The target is a tetratricopeptide repeat protein from Pseudomonadota, or possibly one domain of it: MDLLDFEAQGLYFEQQEVAGVKELLAQASESYADGAAELPLLQAYFKAPESLNVLVALNRFYYYQHRLDEALEATMKALAVIRPMLDFPDDWRLLSLTHIETTPSGLLTQVRLYLFTLKAIGFLYMRLNQLELSQEIFEKLVALDEKNRIGAQALLDLVLHCQAEIEQDVAKRGMA

The starting design is a 68-residue minibinder: EDIEEILDRIYEIFLFLLLVFVFLIFFNGDGGSVSEEADEFIDDSADEEEELIAALLEKEDEEEEEEE

Structure prediction before any mutation:
Amino acid sequence: MDLLDFEAQGLYFEQQEVAGVKELLAQASESYADGAAELPLLQAYFKAPESLNVLVALNRFYYYQHRLDEALEATMKALAVIRPMLDFPDDWRLLSLTHIETTPSGLLTQVRLYLFTLKAIGFLYMRLNQLELSQEIFEKLVALDEKNRIGAQALLDLVLHCQAEIEQDVAKRGMA
Amino acid sequence: EDIEEILDRIYEIFLFLLLVFVFLIFFNGDGGSVSEEADEFIDDSADEEEELIAALLEKEDEEEEEEE
């Protein structure tokens, strides 16, 4: 499944947005590969700083420019936008099964969006070599997701594998 | 296929799912009326993600062997 085909099918552009934001997002999508998308994306952000479409577009732009710090910041902002739609604590470390189980059924898509956003944050921490933070996030998601619907267990296994590689590398240098 | 390319494909799945959920929240007008097509996309994406992670672990094991 190709993310570019998803955008070409108009899913980005069918939401109500602050005036001018749709045009700026379209302009950015035409120039993603060469980095020229940043200006129209930031213009869209300044017009609509809580638009999830804008935040996801910034996330994608920064990720493929290998600016993982900025991608993480955009994703954290998205999490902060989603949280008030739910009765979830400010700190994701305090999130529990009770919060999820007491969420009205009409908000379950917002819960999924929140959890998948947190999953992306955990992945970005892993890519930034902040493995302890990444592990903590994936452990939280595994604990919240008894039927593995979020898919965090495989990512936790990957983070643990990366940690074992670092420990092996340290042992090798200590033996030299 | 190198490790960076596999990692990028995994993240592309995440971005896709975020956009799907944003679309469902704002175009359908409620979060509980997810269509069968949306559930199928979510399931297919999860299967692809697991395959990519398994491939990544295999490539990392191969690189460890080469370094020794």

The binder lays two helices against a mostly helical site. The first meets a largely nonpolar stretch of the target that includes Val56, Tyr63, Leu113, Phe116 and Phe123, bordered by Arg112, Lys119 and Arg127. The second runs past target Leu155, Leu158 and His161 toward Glu165.

All structures and binding outcomes here are computed, not measured. Each mutant is built on the best design so far, called the template, and compared with it.

What does p.Phe21Glu + p.Gly32Leu do to the starting design?

Prediction: The mutant ranks about the same. Binder Glu21 keeps the ring's contacts with target Thr109, Arg112, Leu113 and Phe116 and adds a salt bridge to Arg112, which may offset the smaller nonpolar surface. Binder loop position 32 stays clear of the target.

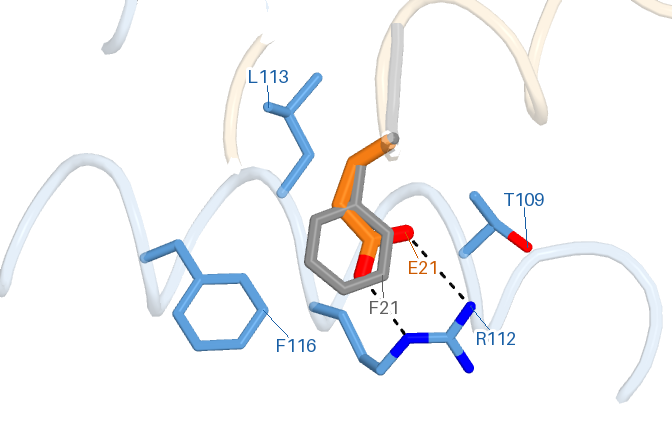
The p.Phe21Glu change beside target Thr109, Arg112, Leu113 and Phe116, with the old side chain gray, the new one orange and target residues blue. The close-ups each come from a single predicted structure, whose polar contacts are dashed; some don't hold up in repeat predictions, and the text doesn't count them.

How does p.Phe23Met + p.Glu64Ala fare?

Prediction: Binding is essentially unchanged. In the binder's first helix, Met23 gives up the ring's contact with target Leu11. In the second, Ala64 removes a negative charge near target Glu165 but only grazes that residue.

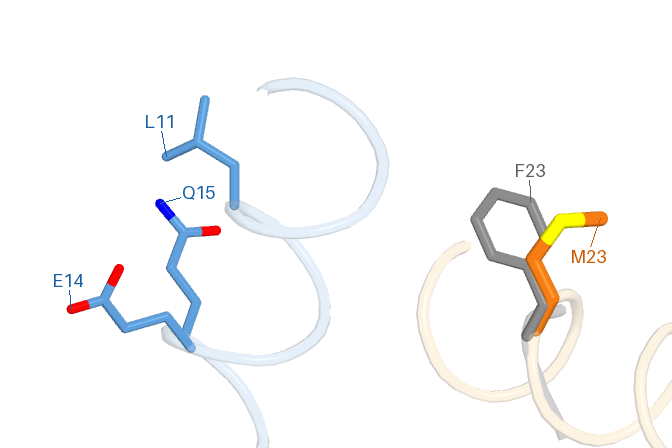
The p.Phe23Met change with target Leu11, Glu14 and Gln15.

What about p.Val22Asn + p.Phe41Leu?

Prediction: The ranking holds steady. Binder Val22 rests against target Leu52 and Leu113. Asn22 loses Leu113 but hydrogen-bonds to target Gln15 and Asn53, plausibly an even trade. Binder Leu41 picks up target Leu3.

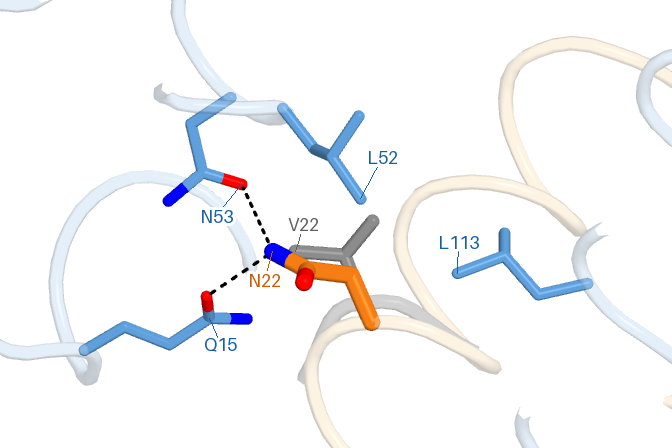
The p.Val22Asn change with target Gln15, Leu52, Asn53 and Leu113.

Where does p.Phe14Ser + p.Glu68Met rank?

Prediction: It is level with the template. Binder Phe14 lies against target Lys119, Ala120 and Phe123, and serine loses all of this, so the contacts do not explain the tolerance. The binder's last residue, 68, makes no lasting contact in either form.

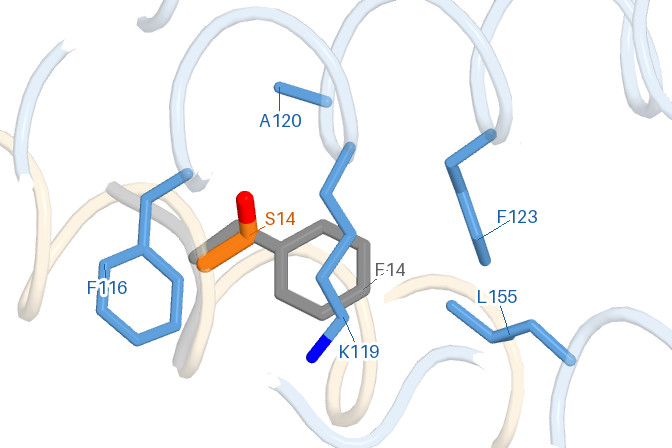
The p.Phe14Ser change with target Phe116, Lys119, Ala120, Phe123 and Leu155.

What happens with p.Ala46Asn + p.Glu64Arg?

Prediction: The pair is predicted to improve binding and becomes the template. Both changes lie in the second helix. Binder Asn46 hydrogen-bonds to the backbone of target Arg149, where alanine had no stable contact. Binder Arg64 replaces a like-charge encounter with target Glu165 by lying against it and forming a salt bridge to Asp169, though target Lys172 is also close.

Since alanine at 64 brought no gain, merely removing the acid is probably not enough. The new contacts may matter, but neither change is tested alone.

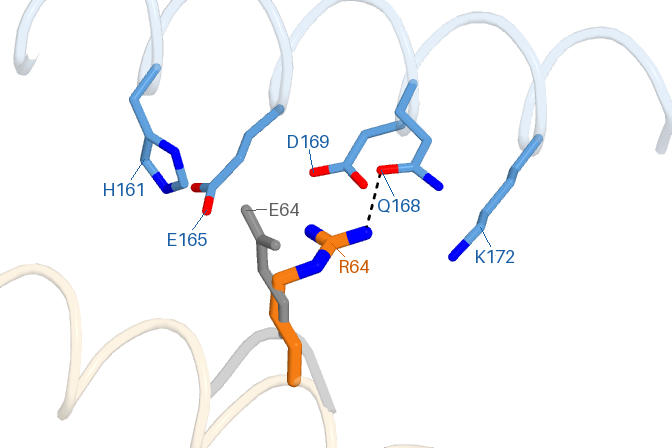
The p.Glu64Arg change with target His161, Glu165, Gln168, Asp169 and Lys172.

What is the effect of p.Phe23Leu + p.Gly32Glu?

Prediction: Little changes. In this template, binder Phe23 touches target Phe6, Tyr12 and Phe13, while leucine keeps only Phe6, suggesting those ring contacts are dispensable. Binder position 32 just brushes target Ser105 either way.

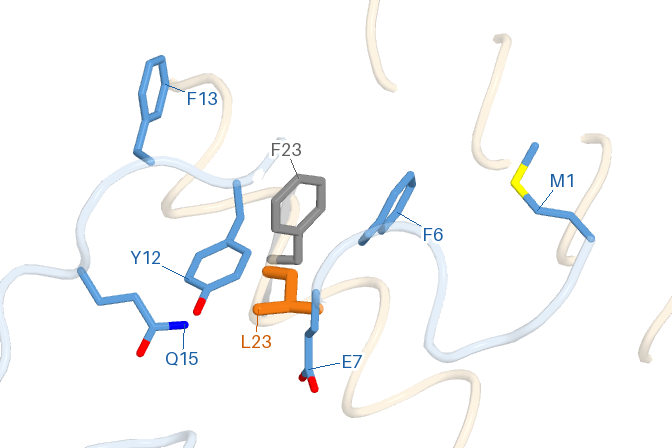
The p.Phe23Leu change with target Met1, Phe6, Glu7, Tyr12, Phe13 and Gln15.

How does p.Tyr11Ile + p.Glu50Ile compare?

Prediction: This mutant ranks far worse. Binder Tyr11, in the first helix, hydrogen-bonds to target Asn59 and nestles against it, Tyr63, Phe123 and Leu124. The shorter, branched isoleucine reaches only Tyr63 and Phe123. Binder Asp8 also loses its hydrogen bond to target Tyr63, and binder Asp43 its salt bridge to target Arg149.

Binder position 50 hardly meets the target in either form, so an underfilled pocket at 11 is the likelier cause, though the changes are not separated.

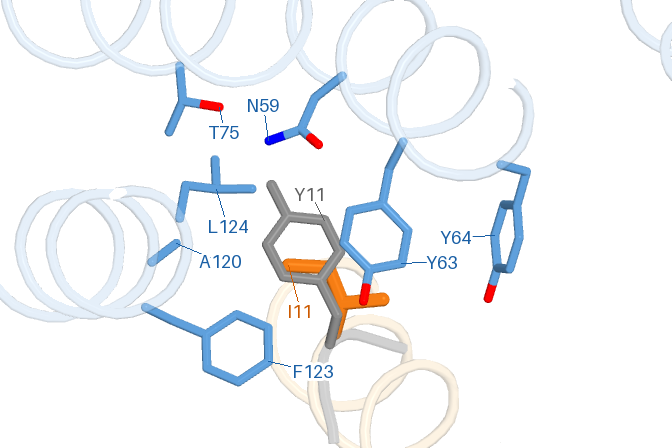
The p.Tyr11Ile change with target Asn59, Tyr63, Tyr64, Thr75, Ala120, Phe123 and Leu124.

And p.Tyr11Phe + p.Ser33Lys?

Prediction: The mutant ties with the template. Binder Phe11 cannot make the hydrogen bond, yet still lies against target Asn59, Tyr63, Phe123 and Leu124. Set beside the isoleucine result, this suggests the ring matters more than the hydroxyl. Binder position 33 remains out of contact.

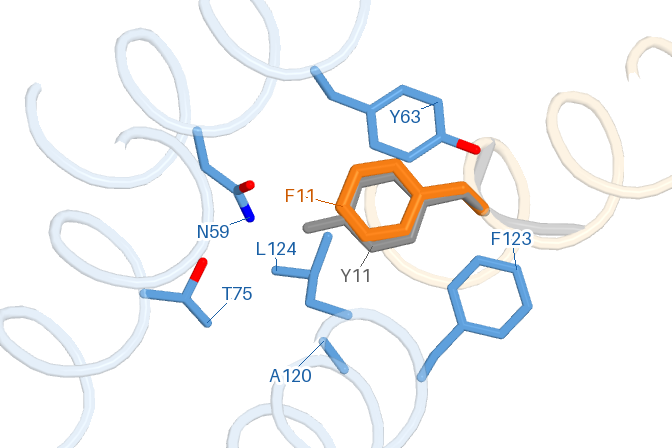
The p.Tyr11Phe change with target Asn59, Tyr63, Thr75, Ala120, Phe123 and Leu124.

What comes of p.Leu15Ile + p.Glu60Met?

Prediction: The mutant ranks better and is the new template. Binder Ile15 keeps leucine's contact with target Arg60 but leaves Asn59. In the second helix, Met60 removes an acid near target Glu165 and settles against His161, which also gains a hydrogen bond from binder Asp61. Less repulsion and added packing could explain the gain, though Ile15 may contribute.

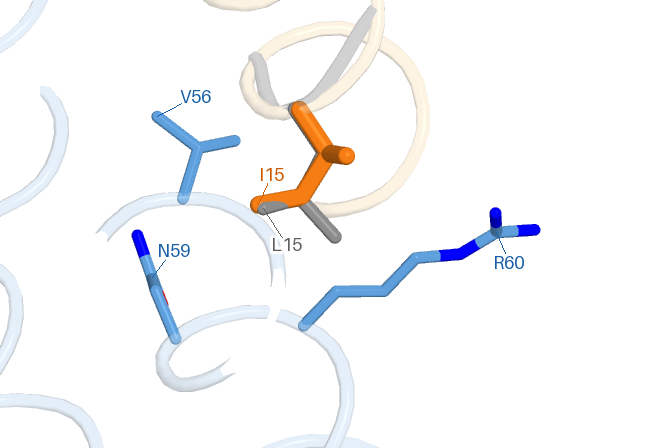
The p.Leu15Ile change with target Val56, Asn59 and Arg60.

What does p.Leu18Phe + p.Ser45Gln bring?

Prediction: There is no clear difference. Binder Phe18 keeps target Val56 and Thr117, loses Phe116 and reaches Leu52, Ala78 and Leu113. The pocket appears to accept a larger nonpolar group without rewarding it. Binder position 45 does not engage the target.

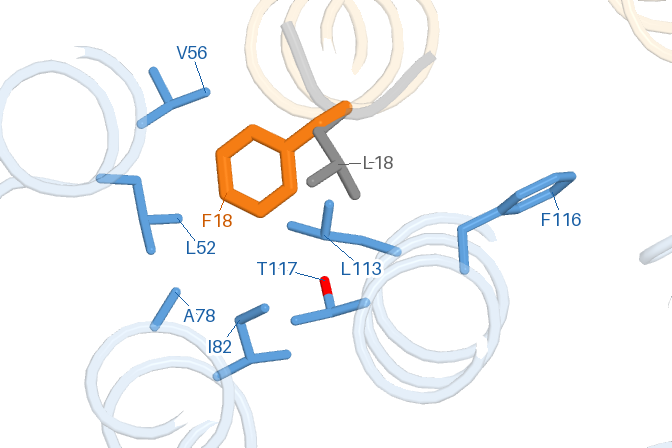
The p.Leu18Phe change with target Leu52, Val56, Ala78, Ile82, Leu113, Phe116 and Thr117.

How about p.Phe23Met + p.Phe41Tyr?

Prediction: The ranking stays put. Neither binder position has a stable target contact in this template, and afterward Met23 only skims target Phe6, so there seems little to gain or lose.

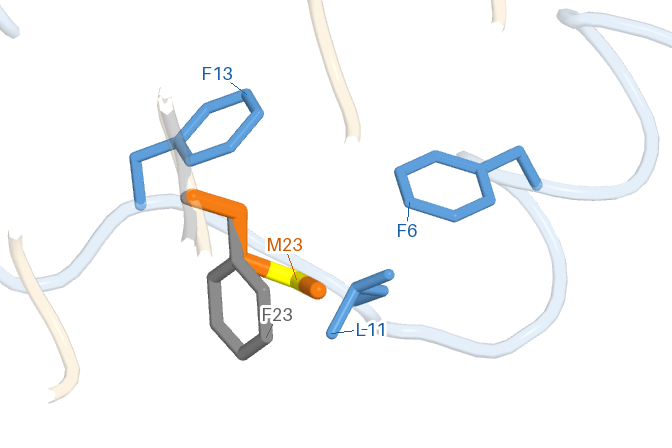
The p.Phe23Met change with target Phe6, Leu11 and Phe13.

Where does p.Leu57Lys + p.Glu68Ala land?

Prediction: It ranks alongside the template. Binder Lys57 loses target His161 but holds Leu158, perhaps through the nonpolar part of its side chain. Binder Ala68 gives up the salt bridge that Glu68 now makes with target Lys172, at no evident cost.

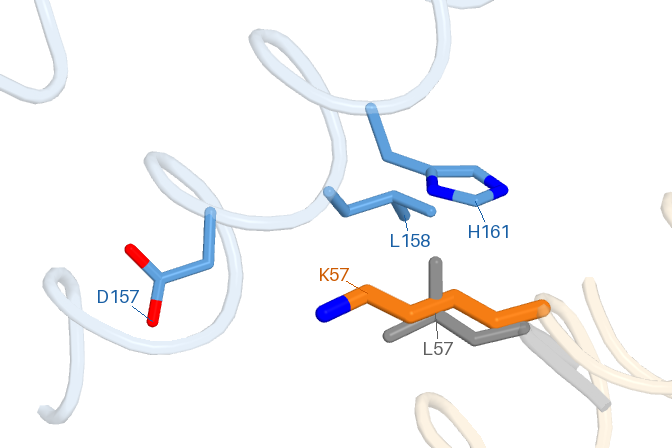
The p.Leu57Lys change with target Asp157, Leu158 and His161.

What follows from p.Tyr11Phe + p.Phe21His?

Prediction: Binding is about the same. Binder Phe11 again lacks the hydrogen bond but stays against target Asn59, Tyr63 and Phe123, trading Leu124 for Arg60 and Tyr64. Binder His21 preserves the contacts with target Thr109, Arg112, Leu113 and Phe116, so a polar ring appears to serve there.

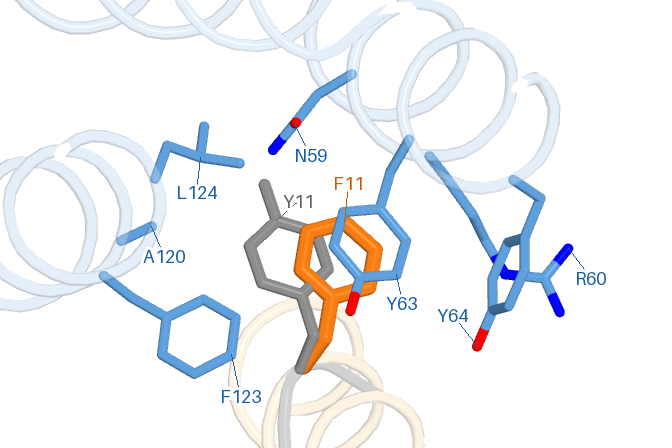
The p.Tyr11Phe change with target Asn59, Arg60, Tyr63, Tyr64, Ala120, Phe123 and Leu124.

How does p.Asp39Asn + p.Glu49Pro turn out?

Prediction: These changes are predicted to impair binding. Binder Asp39 forms salt bridges with target Arg112 and Arg149, whereas neutral asparagine manages only a hydrogen bond to Arg112. Binder Pro49 loses the salt bridge to target Lys119 and may also distort the second helix, as proline lacks a backbone amide hydrogen. Either change could be responsible.

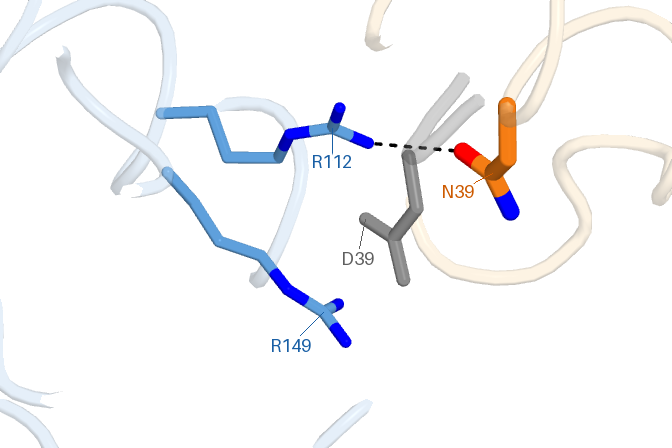
The p.Asp39Asn change with target Arg112 and Arg149.

What does p.Phe21Arg + p.Phe26Arg do?

Prediction: The mutant ranks far worse. Binder Arg21 keeps the same neighbors but puts a positive charge beside target Arg112. Binder Arg26 exchanges packing against target Gln16 for glancing contacts, and binder Ser35 and Ile42 both lose hold of target Arg112. Repulsion at 21 would fit the tolerance of glutamate and histidine there, but Arg26 may share the blame.

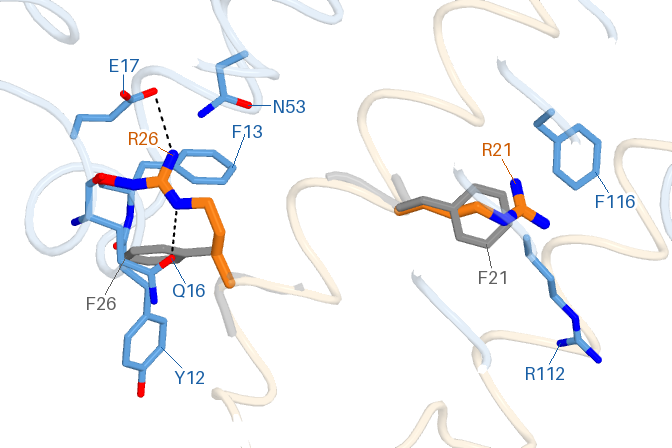
The p.Phe21Arg + p.Phe26Arg changes with target Tyr12, Phe13, Gln16, Glu17, Asn53, Arg112 and Phe116.

The best design overall carries p.Leu15Ile + p.Ala46Asn + p.Glu60Met + p.Glu64Arg. It ranks better than the start, and its interface is predicted with confidence: EDIEEILDRIYEIFIFLLLVFVFLIFFNGDGGSVSEEADEFIDDSNDEEEELIAALLEKMDEEREEEE

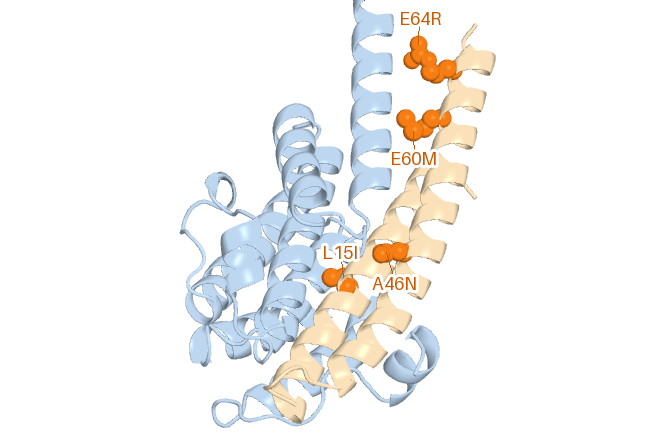
The final complex, with the target pale blue, the binder pale orange and side chains that differ from the start as orange spheres.

For this target, the predictions favor a largely nonpolar first helix with an aromatic ring at binder position 11, against target Asn59, Tyr63 and Phe123. Leucine or phenylalanine suits binder position 18, and position 21 accepts phenylalanine, histidine or glutamate. Binder positions 14, 22 and 23 are forgiving in the mutants tried.

Along the second helix, the favored pattern follows the target's charges: acids at binder 39 and 49 facing target Arg112, Arg149 and Lys119, then methionine at 60 and arginine at 64 near the acidic Glu165 and Asp169. Asparagine at binder 46 adds a hydrogen bond to the target backbone.

With the caveat that every change was tried in a pair, the predictions argue against isoleucine at binder 11, arginines at 21 and 26, neutralizing 39 while placing proline at 49, and leaving acids at 60 and 64.